The target is a YgiT-type zinc finger protein from Bacillaceae.

Target sequence: MAAVKERTPTMVQCPCSCGSEMKQTVGTVVHKINGKQIKLHNIPHYECSDCGTIEYNIKQVKVTPLLRYALRHDLNEVDYIDFQKNH

Starting nanobody, numbered sequentially along the chain: QVQLQESGGGLVQAGGSLRLSCAASGSTDSIFAMGWYRQAPGKEREFVAGINRYGKTKYADSVKGRFTISRDNAKNTVYLQMNSLKPEDTAVYYCAVGEVVLTFERPSSSEAYNYWGQGTQVTVSS

Predicted complex (target, then binder):
Amino acid sequence: MAAVKERTPTMVQCPCSCGSEMKQTVGTVVHKINGKQIKLHNIPHYECSDCGTIEYNIKQVKVTPLLRYALRHDLNEVDYIDFQKNH
Amino acid sequence: QVQLQESGGGLVQAGGSLRLSCAASGSTDSIFAMGWYRQAPGKEREFVAGINRYGKTKYADSVKGRFTISRDNAKNTVYLQMNSLKPEDTAVYYCAVGEVVLTFERPSSSEAYNYWGQGTQVTVSS
Repeated sequence: MAAVKERTPTMVQCPCSCGSEMKQTVGTVVHKINGKQIKLHNIPHYECSDCGTIEYNIKQVKVTPLLRYALRHDLNEVDYIDFQKNH
Repeated sequence: QVQLQESGGGLVQAGGSLRLSCAASGSTDSIFAMGWYRQAPGKEREFVAGINRYGKTKYADSVKGRFTISRDNAKNTVYLQMNSLKPEDTAVYYCAVGEVVLTFERPSSSEAYNYWGQGTQVTVSS
């Protein structure tokens, strides 16, 4: 069993003009949708240490189902780890 | 929404020191950068200093070596230590906060700071 996990890099190039890299982290990301804020806790993402741009790795994280779940149930906060366990 | 409360301004003699503080409250989970701008009468608002959640700092050339910015992330508070003050530093100083932004919401360039305090007056007499 020698599988390599290189598909989830710890640093990626920031897509903005700042010229920096984005560091992989786990934490809270706030989404503003339809005039409300939805907090996604414990969610893996990248954040640029220079400009604060955030990006998800769509191969690692299914953000859209999580946001739809929050909207459907009128939730202001959803924990990504709990969501994965129950869905 | 982020609310900002500034303090520490006042009147000081040239060569003196002041320390400004700004506390952020409200929806603070998304705060990325905190900093200071200033505006003298008849002039445009100008950047003074900034610090982000990773501890990276930026200073205007006019204040390098005299001003030091620092941040207490647990308190969501930014400080500006102003030493060797000059009459040219006289201005209203504004605390500013910038939030993290998702890639598709910020395509290339955008204003780094999007919440502003009411300002605190700093007057340096000669």

All structures and binding effects here are computed predictions, and none comes from a measurement.

What happens with glutamine in place of Val100 and lysine in place of Phe104, both in the binder's CDR3? Predicted affinity increases, and this design becomes the current lead. Val100 rests against the target's Gly52 and Ile54, whereas glutamine keeps the Ile54 contact and hydrogen-bonds to Glu47. Neither residue at binder position 104 makes steady contact. The new bond may explain the gain, though the edits are not tested separately.

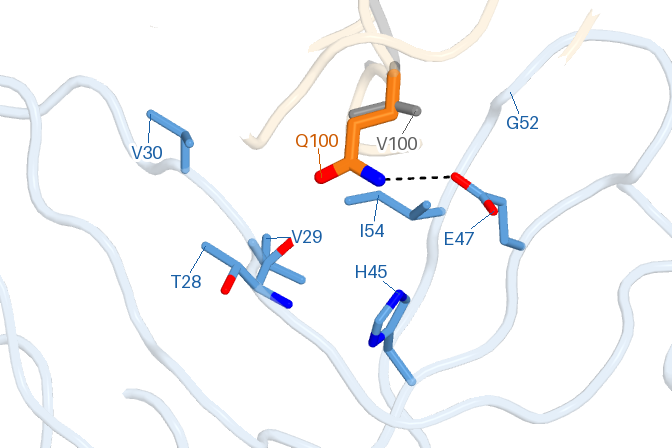
Glutamine in place of Val100 near target Glu47, Gly52 and Ile54, with the old side chain gray, the new one orange and target residues blue. These views use one predicted model apiece and draw its polar contacts as dashes; some don't hold up in repeat predictions, and the text doesn't count them.

How does CDR1 respond to leucine in place of both Ser30 and Phe32? The predicted loss is large, and no reliable complex emerges. In the current lead, Ser30 touches the target's Val30, while the Phe32 ring covers Glu47 and the stretch from Ser49 to Gly52. Leucine may be a poor substitute for that broad, flat surface, but either edit could be responsible.

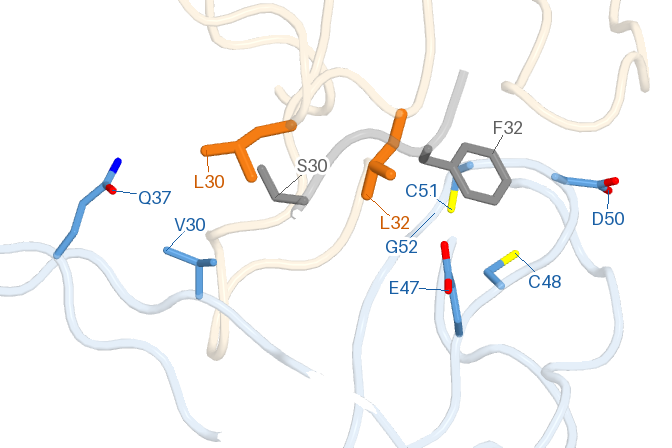
Leucines in place of Ser30 and Phe32, with target Val30, Glu47, Cys51 and Gly52.

What about serine in place of Gln100 and asparagine in place of Thr103, in CDR3? Predicted binding is stronger, and both edits carry forward. Serine preserves the hydrogen bond to the target's Glu47 and the packing on Ile54. Asparagine retains threonine's Pro15 contact and backbone pairing with Ile54, gives up a further bond to that backbone, and adds contact with Thr53 and a hydrogen bond to Glu55. These added contacts may help, although the credit belongs to the pair.

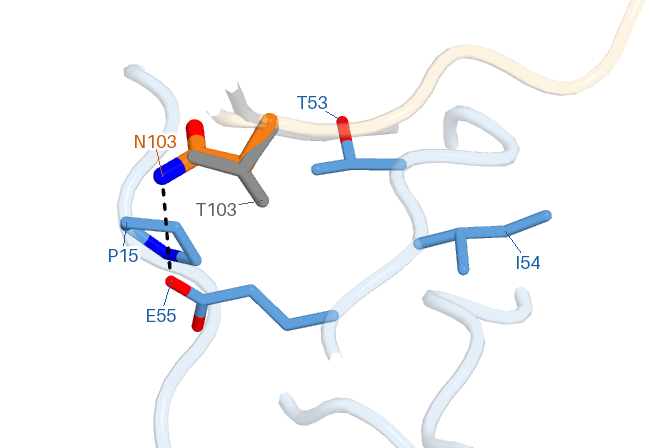
Asparagine in place of Thr103, with target Pro15, Thr53, Ile54 and Glu55.

What comes of methionine in place of Ser30 in CDR1, with tyrosine in place of Glu99 in CDR3? The pair is predicted to be harmless but no real help, so the current lead stays. Serine only grazes the target's Val30, while the longer methionine lies against both Thr28 and Val30. Binder position 99 has no lasting contact before or after. The extra packing brings no evident benefit.

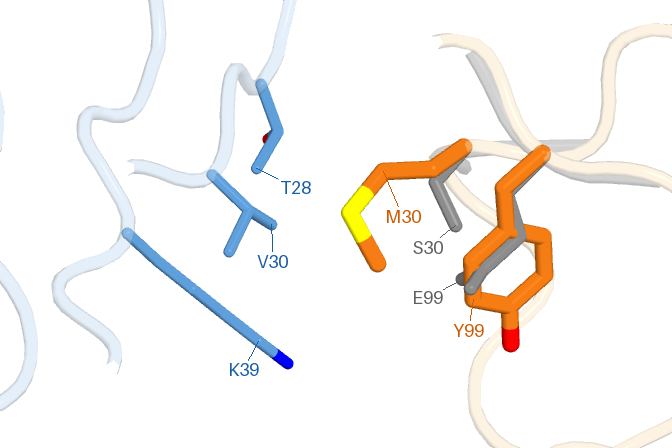
Methionine in place of Ser30 and tyrosine in place of Glu99 near target Thr28, Val30 and Lys39, with the old binder laid onto the new pose.

How does asparagine in place of Tyr54 fare in CDR2? It is predicted to impair binding and is dropped. Tyrosine hydrogen-bonds to the target's Glu47 and packs against Glu47 and Ser49. Asparagine merely brushes Ser49, and the binder's Lys56 also loses its hold on that serine. A short polar side chain probably cannot supply the ring's reach and surface.

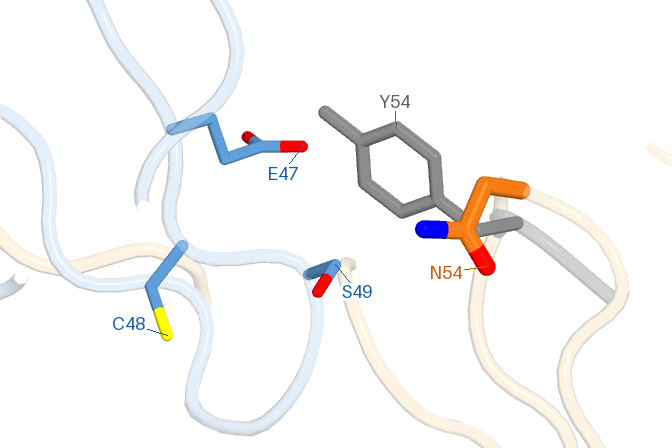
Asparagine in place of Tyr54, with target Glu47, Cys48 and Ser49.

And arginine in place of Tyr54, together with leucine in place of Ser109 in CDR3? Predicted affinity decreases sharply, with no trustworthy pose to inspect. Ser109 has no steady target contact in the current lead, so suspicion falls on the loss of tyrosine. Arginine could in principle pair with the target's Glu47, but it lacks the aromatic ring. The leucine's share remains unknown.

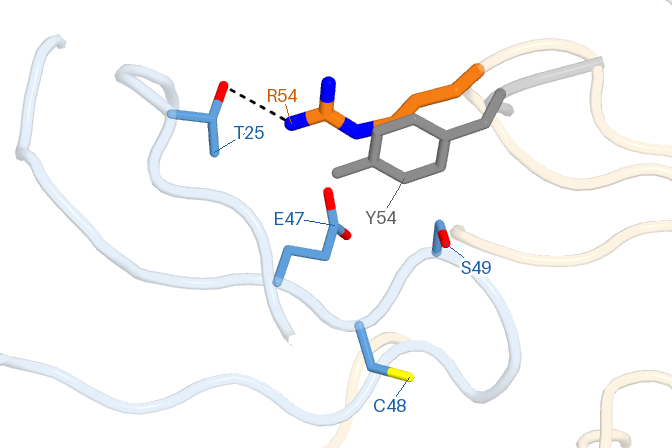
Arginine in place of Tyr54, with target Thr25, Glu47 and Ser49.

What follows from valine in place of Ser100 and tyrosine in place of Glu105, both in CDR3? Predicted binding is far weaker, and the model cannot place the binder with confidence. Valine has no hydroxyl to continue serine's bond to the target's Glu47, and tyrosine adds bulk where Glu105 only skims the target's His31 and Lys32. Either change could contribute.

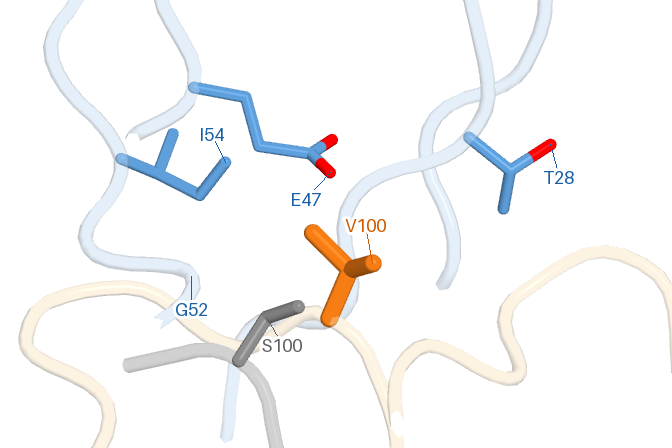
Valine in place of Ser100, with target Thr28, Glu47, Gly52 and Ile54.

What does histidine in place of Asn52 do in CDR2? It brings a predicted loss and is not kept. Histidine maintains the hydrogen bond to the backbone of the target's Ser49 and adds packing there, while the binder's Arg106 gains a bond to the backbone of target Cys51. However, the binder's Lys56 loses both its bond and its packing with Ser49. The ring may be crowding its neighbor.

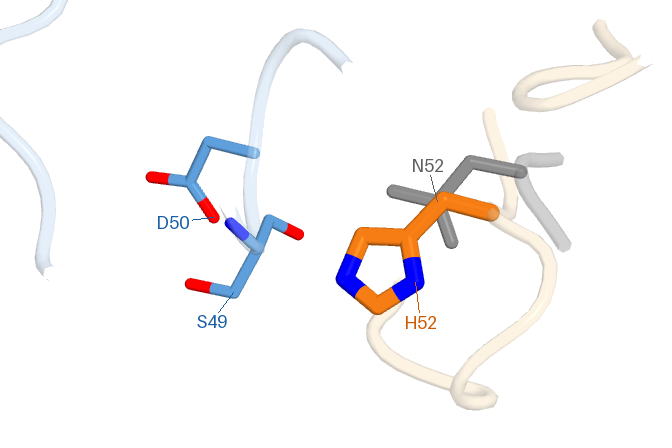
Histidine in place of Asn52, with target Ser49 and Asp50.

What if the charge is reversed in CDR1, with arginine in place of Asp29? The edit is predicted to be helpful and joins the current lead. Aspartate touches the target's Thr28 and forms a salt bridge with Lys39, while arginine packs on and hydrogen-bonds to His41. The whole pose shifts: binder Glu99 takes over Lys39 and meets target Val30, binder Lys58 pairs with target Asp50, and binder Lys56 releases Ser49. The gain may owe as much to this rearrangement as to arginine's own contacts.

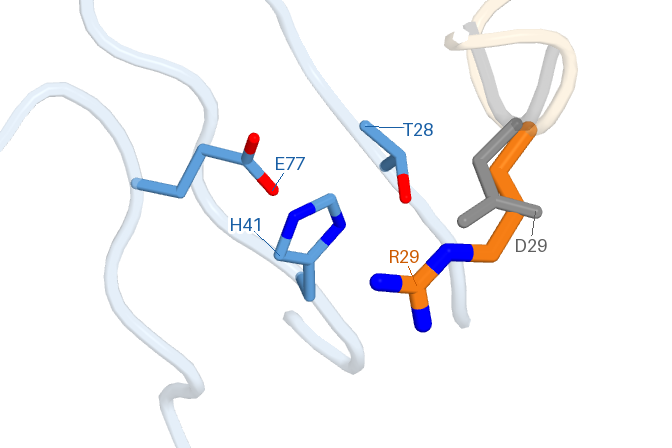
Arginine in place of Asp29 near target Thr28, His41 and Glu77, with the old binder laid onto the new pose.

How does the design do with lysine in place of Tyr54 in CDR2 and isoleucine in place of Val101 in CDR3? The combination is predicted to be very harmful, leaving no dependable pose. In the current lead, Tyr54 lies against the target's Lys23, Glu47 and Ser49 and bonds to Glu47, while Val101 rests on target Val30. The result fits a need for tyrosine's ring, although the larger isoleucine may also interfere.

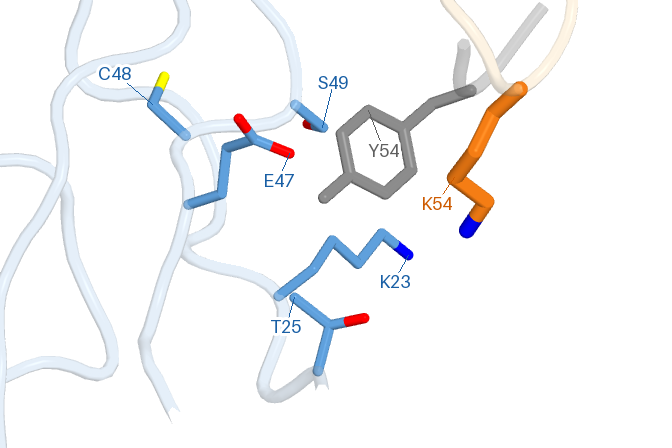
Lysine in place of Tyr54 near target Lys23, Glu47 and Ser49, with the variant laid onto the earlier design's pose.

What is the effect of asparagine in place of Ser30 in CDR1? Predicted affinity decreases. The side chain's contact moves from the target's Thr28 to Val30, and the pose shifts. Binder Phe32 and Lys56 regain target Ser49, but Lys58 loses its salt bridge to Asp50, and Glu99 loses both Val30 and Lys39. Serine seems to suit the current lead's arrangement better, so it stays.

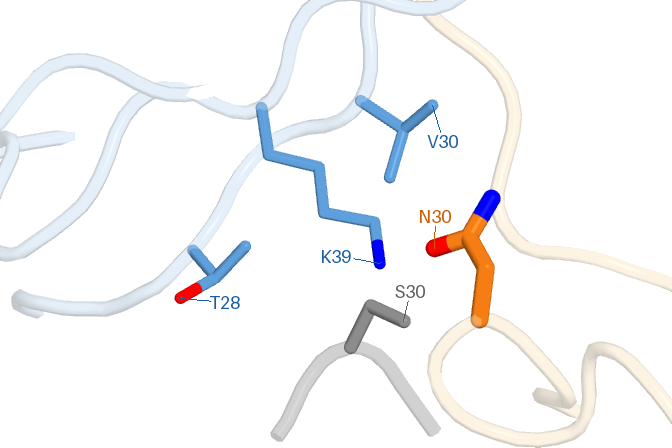
Asparagine in place of Ser30, with target Thr28, Val30 and Lys39.

What about valine in place of Ser100, this time with aspartate in place of Glu111, also in CDR3? Predicted binding is weaker, and neither edit is kept. Binder position 100 now pairs backbone to backbone with the target's Val30. Valine preserves this pairing but loses the hydrogen bond to Glu47. Since neither acidic residue at 111 steadily touches the target, the missing bond is the likelier cause.

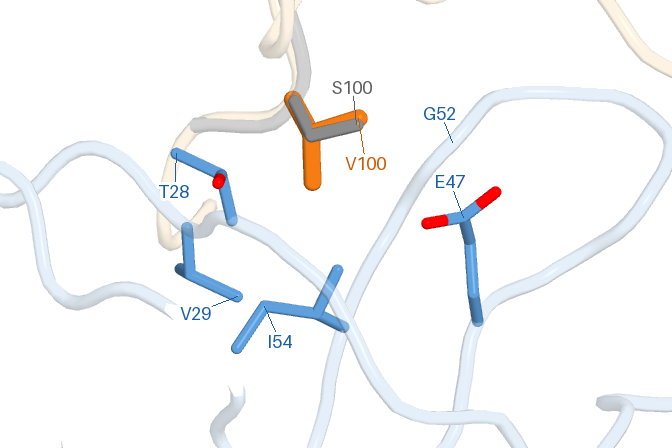
Valine in place of Ser100, with target Val29, Glu47 and Ile54.

How does isoleucine in place of Ser100 fare on its own? It is predicted to impair binding severely, and no convincing complex forms in the model. Isoleucine cannot make serine's side-chain bond to the target's Glu47, and its branched bulk may disturb the backbone pairing with Val30. Because the longer glutamine is accepted in an earlier design, polarity and shape probably matter more than size alone.

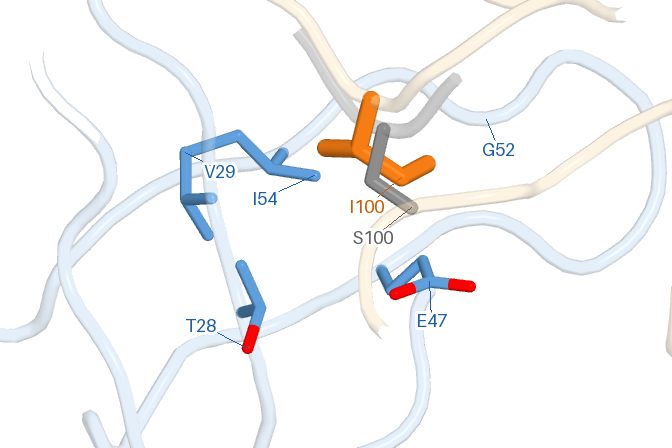
Isoleucine in place of Ser100, with target Thr28, Val29, Glu47 and Ile54.

What does an added hydroxyl do in CDR1, with tyrosine in place of Phe32? The result is a predicted loss, so phenylalanine stays. Tyrosine keeps the packing on the target's Glu47, Cys51 and Gly52 and adds hydrogen bonds to the backbone of Cys48 and Gly52. Meanwhile, the salt bridge from binder Lys58 to target Asp50 disappears. The new bonds may not repay that loss and the cost of taking a hydroxyl out of water.

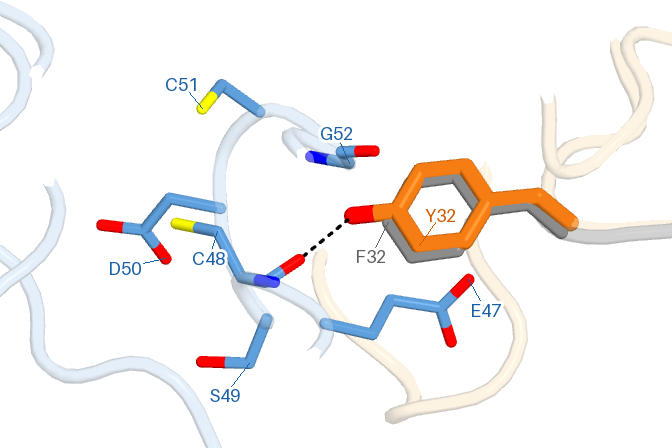
Tyrosine in place of Phe32, with target Glu47, Cys48, Cys51 and Gly52.

And arginine in place of Ser30 in CDR1? This edit is predicted to be harmful and is set aside. Like asparagine, arginine trades the target's Thr28 for Val30 and shifts the pose, restoring Ser49 contacts for binder Phe32 and Lys56. Binder Arg29 no longer packs on His41, Lys58 loses Asp50, and Glu99 leaves Val30. Larger residues here appear to unsettle this pose, although methionine is tolerated in the earlier one, alongside another edit.

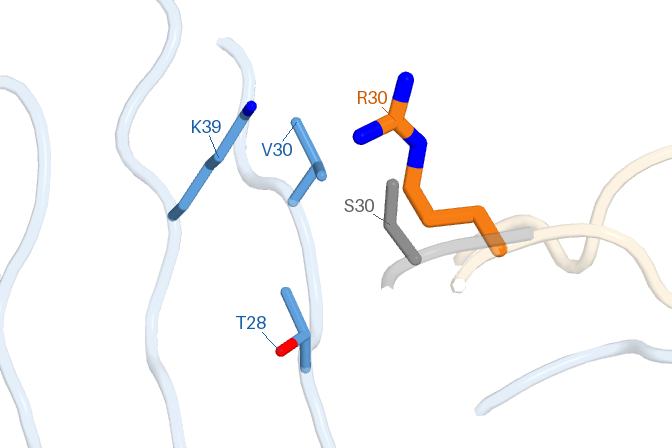
Arginine in place of Ser30, with target Thr28, Val30 and Lys39.

What happens in CDR3 with alanine in place of Leu102? The edit is predicted to improve binding and is carried forward. Alanine keeps the backbone hydrogen bond to the target's Val30 and the contact with His31, but gives up leucine's packing on Ile54 and Tyr56. The contacts do not explain the gain. Possibly the smaller side chain lets the backbones pair with less strain.

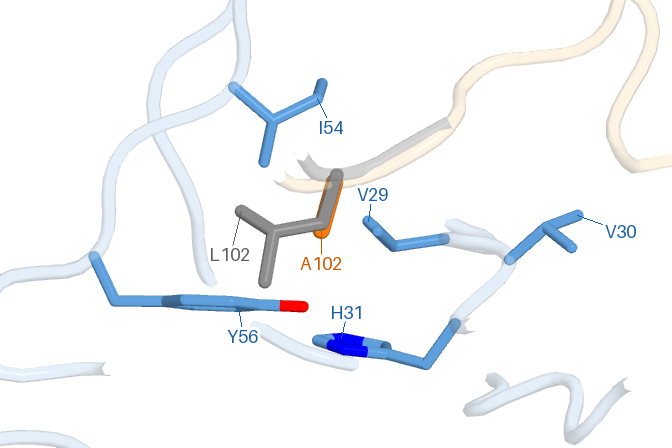
Alanine in place of Leu102, with target Val30, His31, Ile54 and Tyr56.

Which design is best overall? It is this last one, which differs from the start by Arg29, Ser100, Ala102, Asn103 and Lys104. Its predicted binding is far stronger than the starting design's, and its modelled interface is moderately confident.

Final sequence: QVQLQESGGGLVQAGGSLRLSCAASGSTRSIFAMGWYRQAPGKEREFVAGINRYGKTKYADSVKGRFTISRDNAKNTVYLQMNSLKPEDTAVYYCAVGESVANKERPSSSEAYNYWGQGTQVTVSS

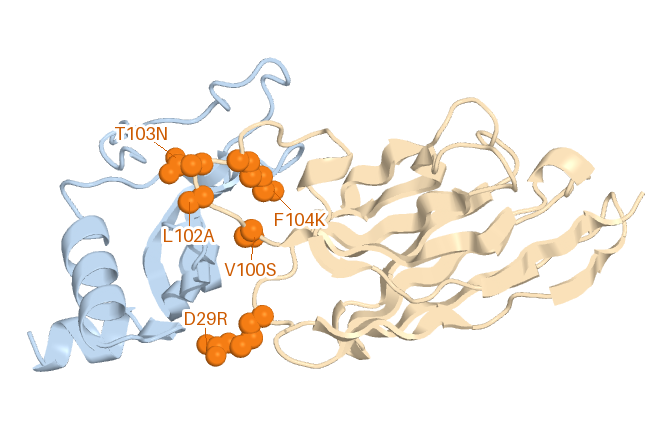
The whole final complex, with the target pale blue, the binder pale orange and side chains that differ from the start as orange spheres.

So what does this target want from a binder? The predictions favor surrounding its Glu47 with a small hydrogen-bond donor at binder position 100, a salt bridge from Arg53, and the rings of Tyr54 and Phe32. They favor a CDR3 whose backbone pairs with target Val30 through positions 100 and 102, with only a small side chain at 102. Around this core, binder Arg29 rests on target His41, Glu99 pairs with Lys39, Lys58 pairs with Asp50, and a compact Asn52 bonds to the backbone of Ser49 and Asp50.

The predictions argue against branched hydrophobic residues at binder position 100, replacing Tyr54 with asparagine or a basic residue, histidine at 52, tyrosine at 32, and asparagine or arginine at 30. An added contact can come with weaker predicted binding, so each edit is best judged by what happens across the whole interface.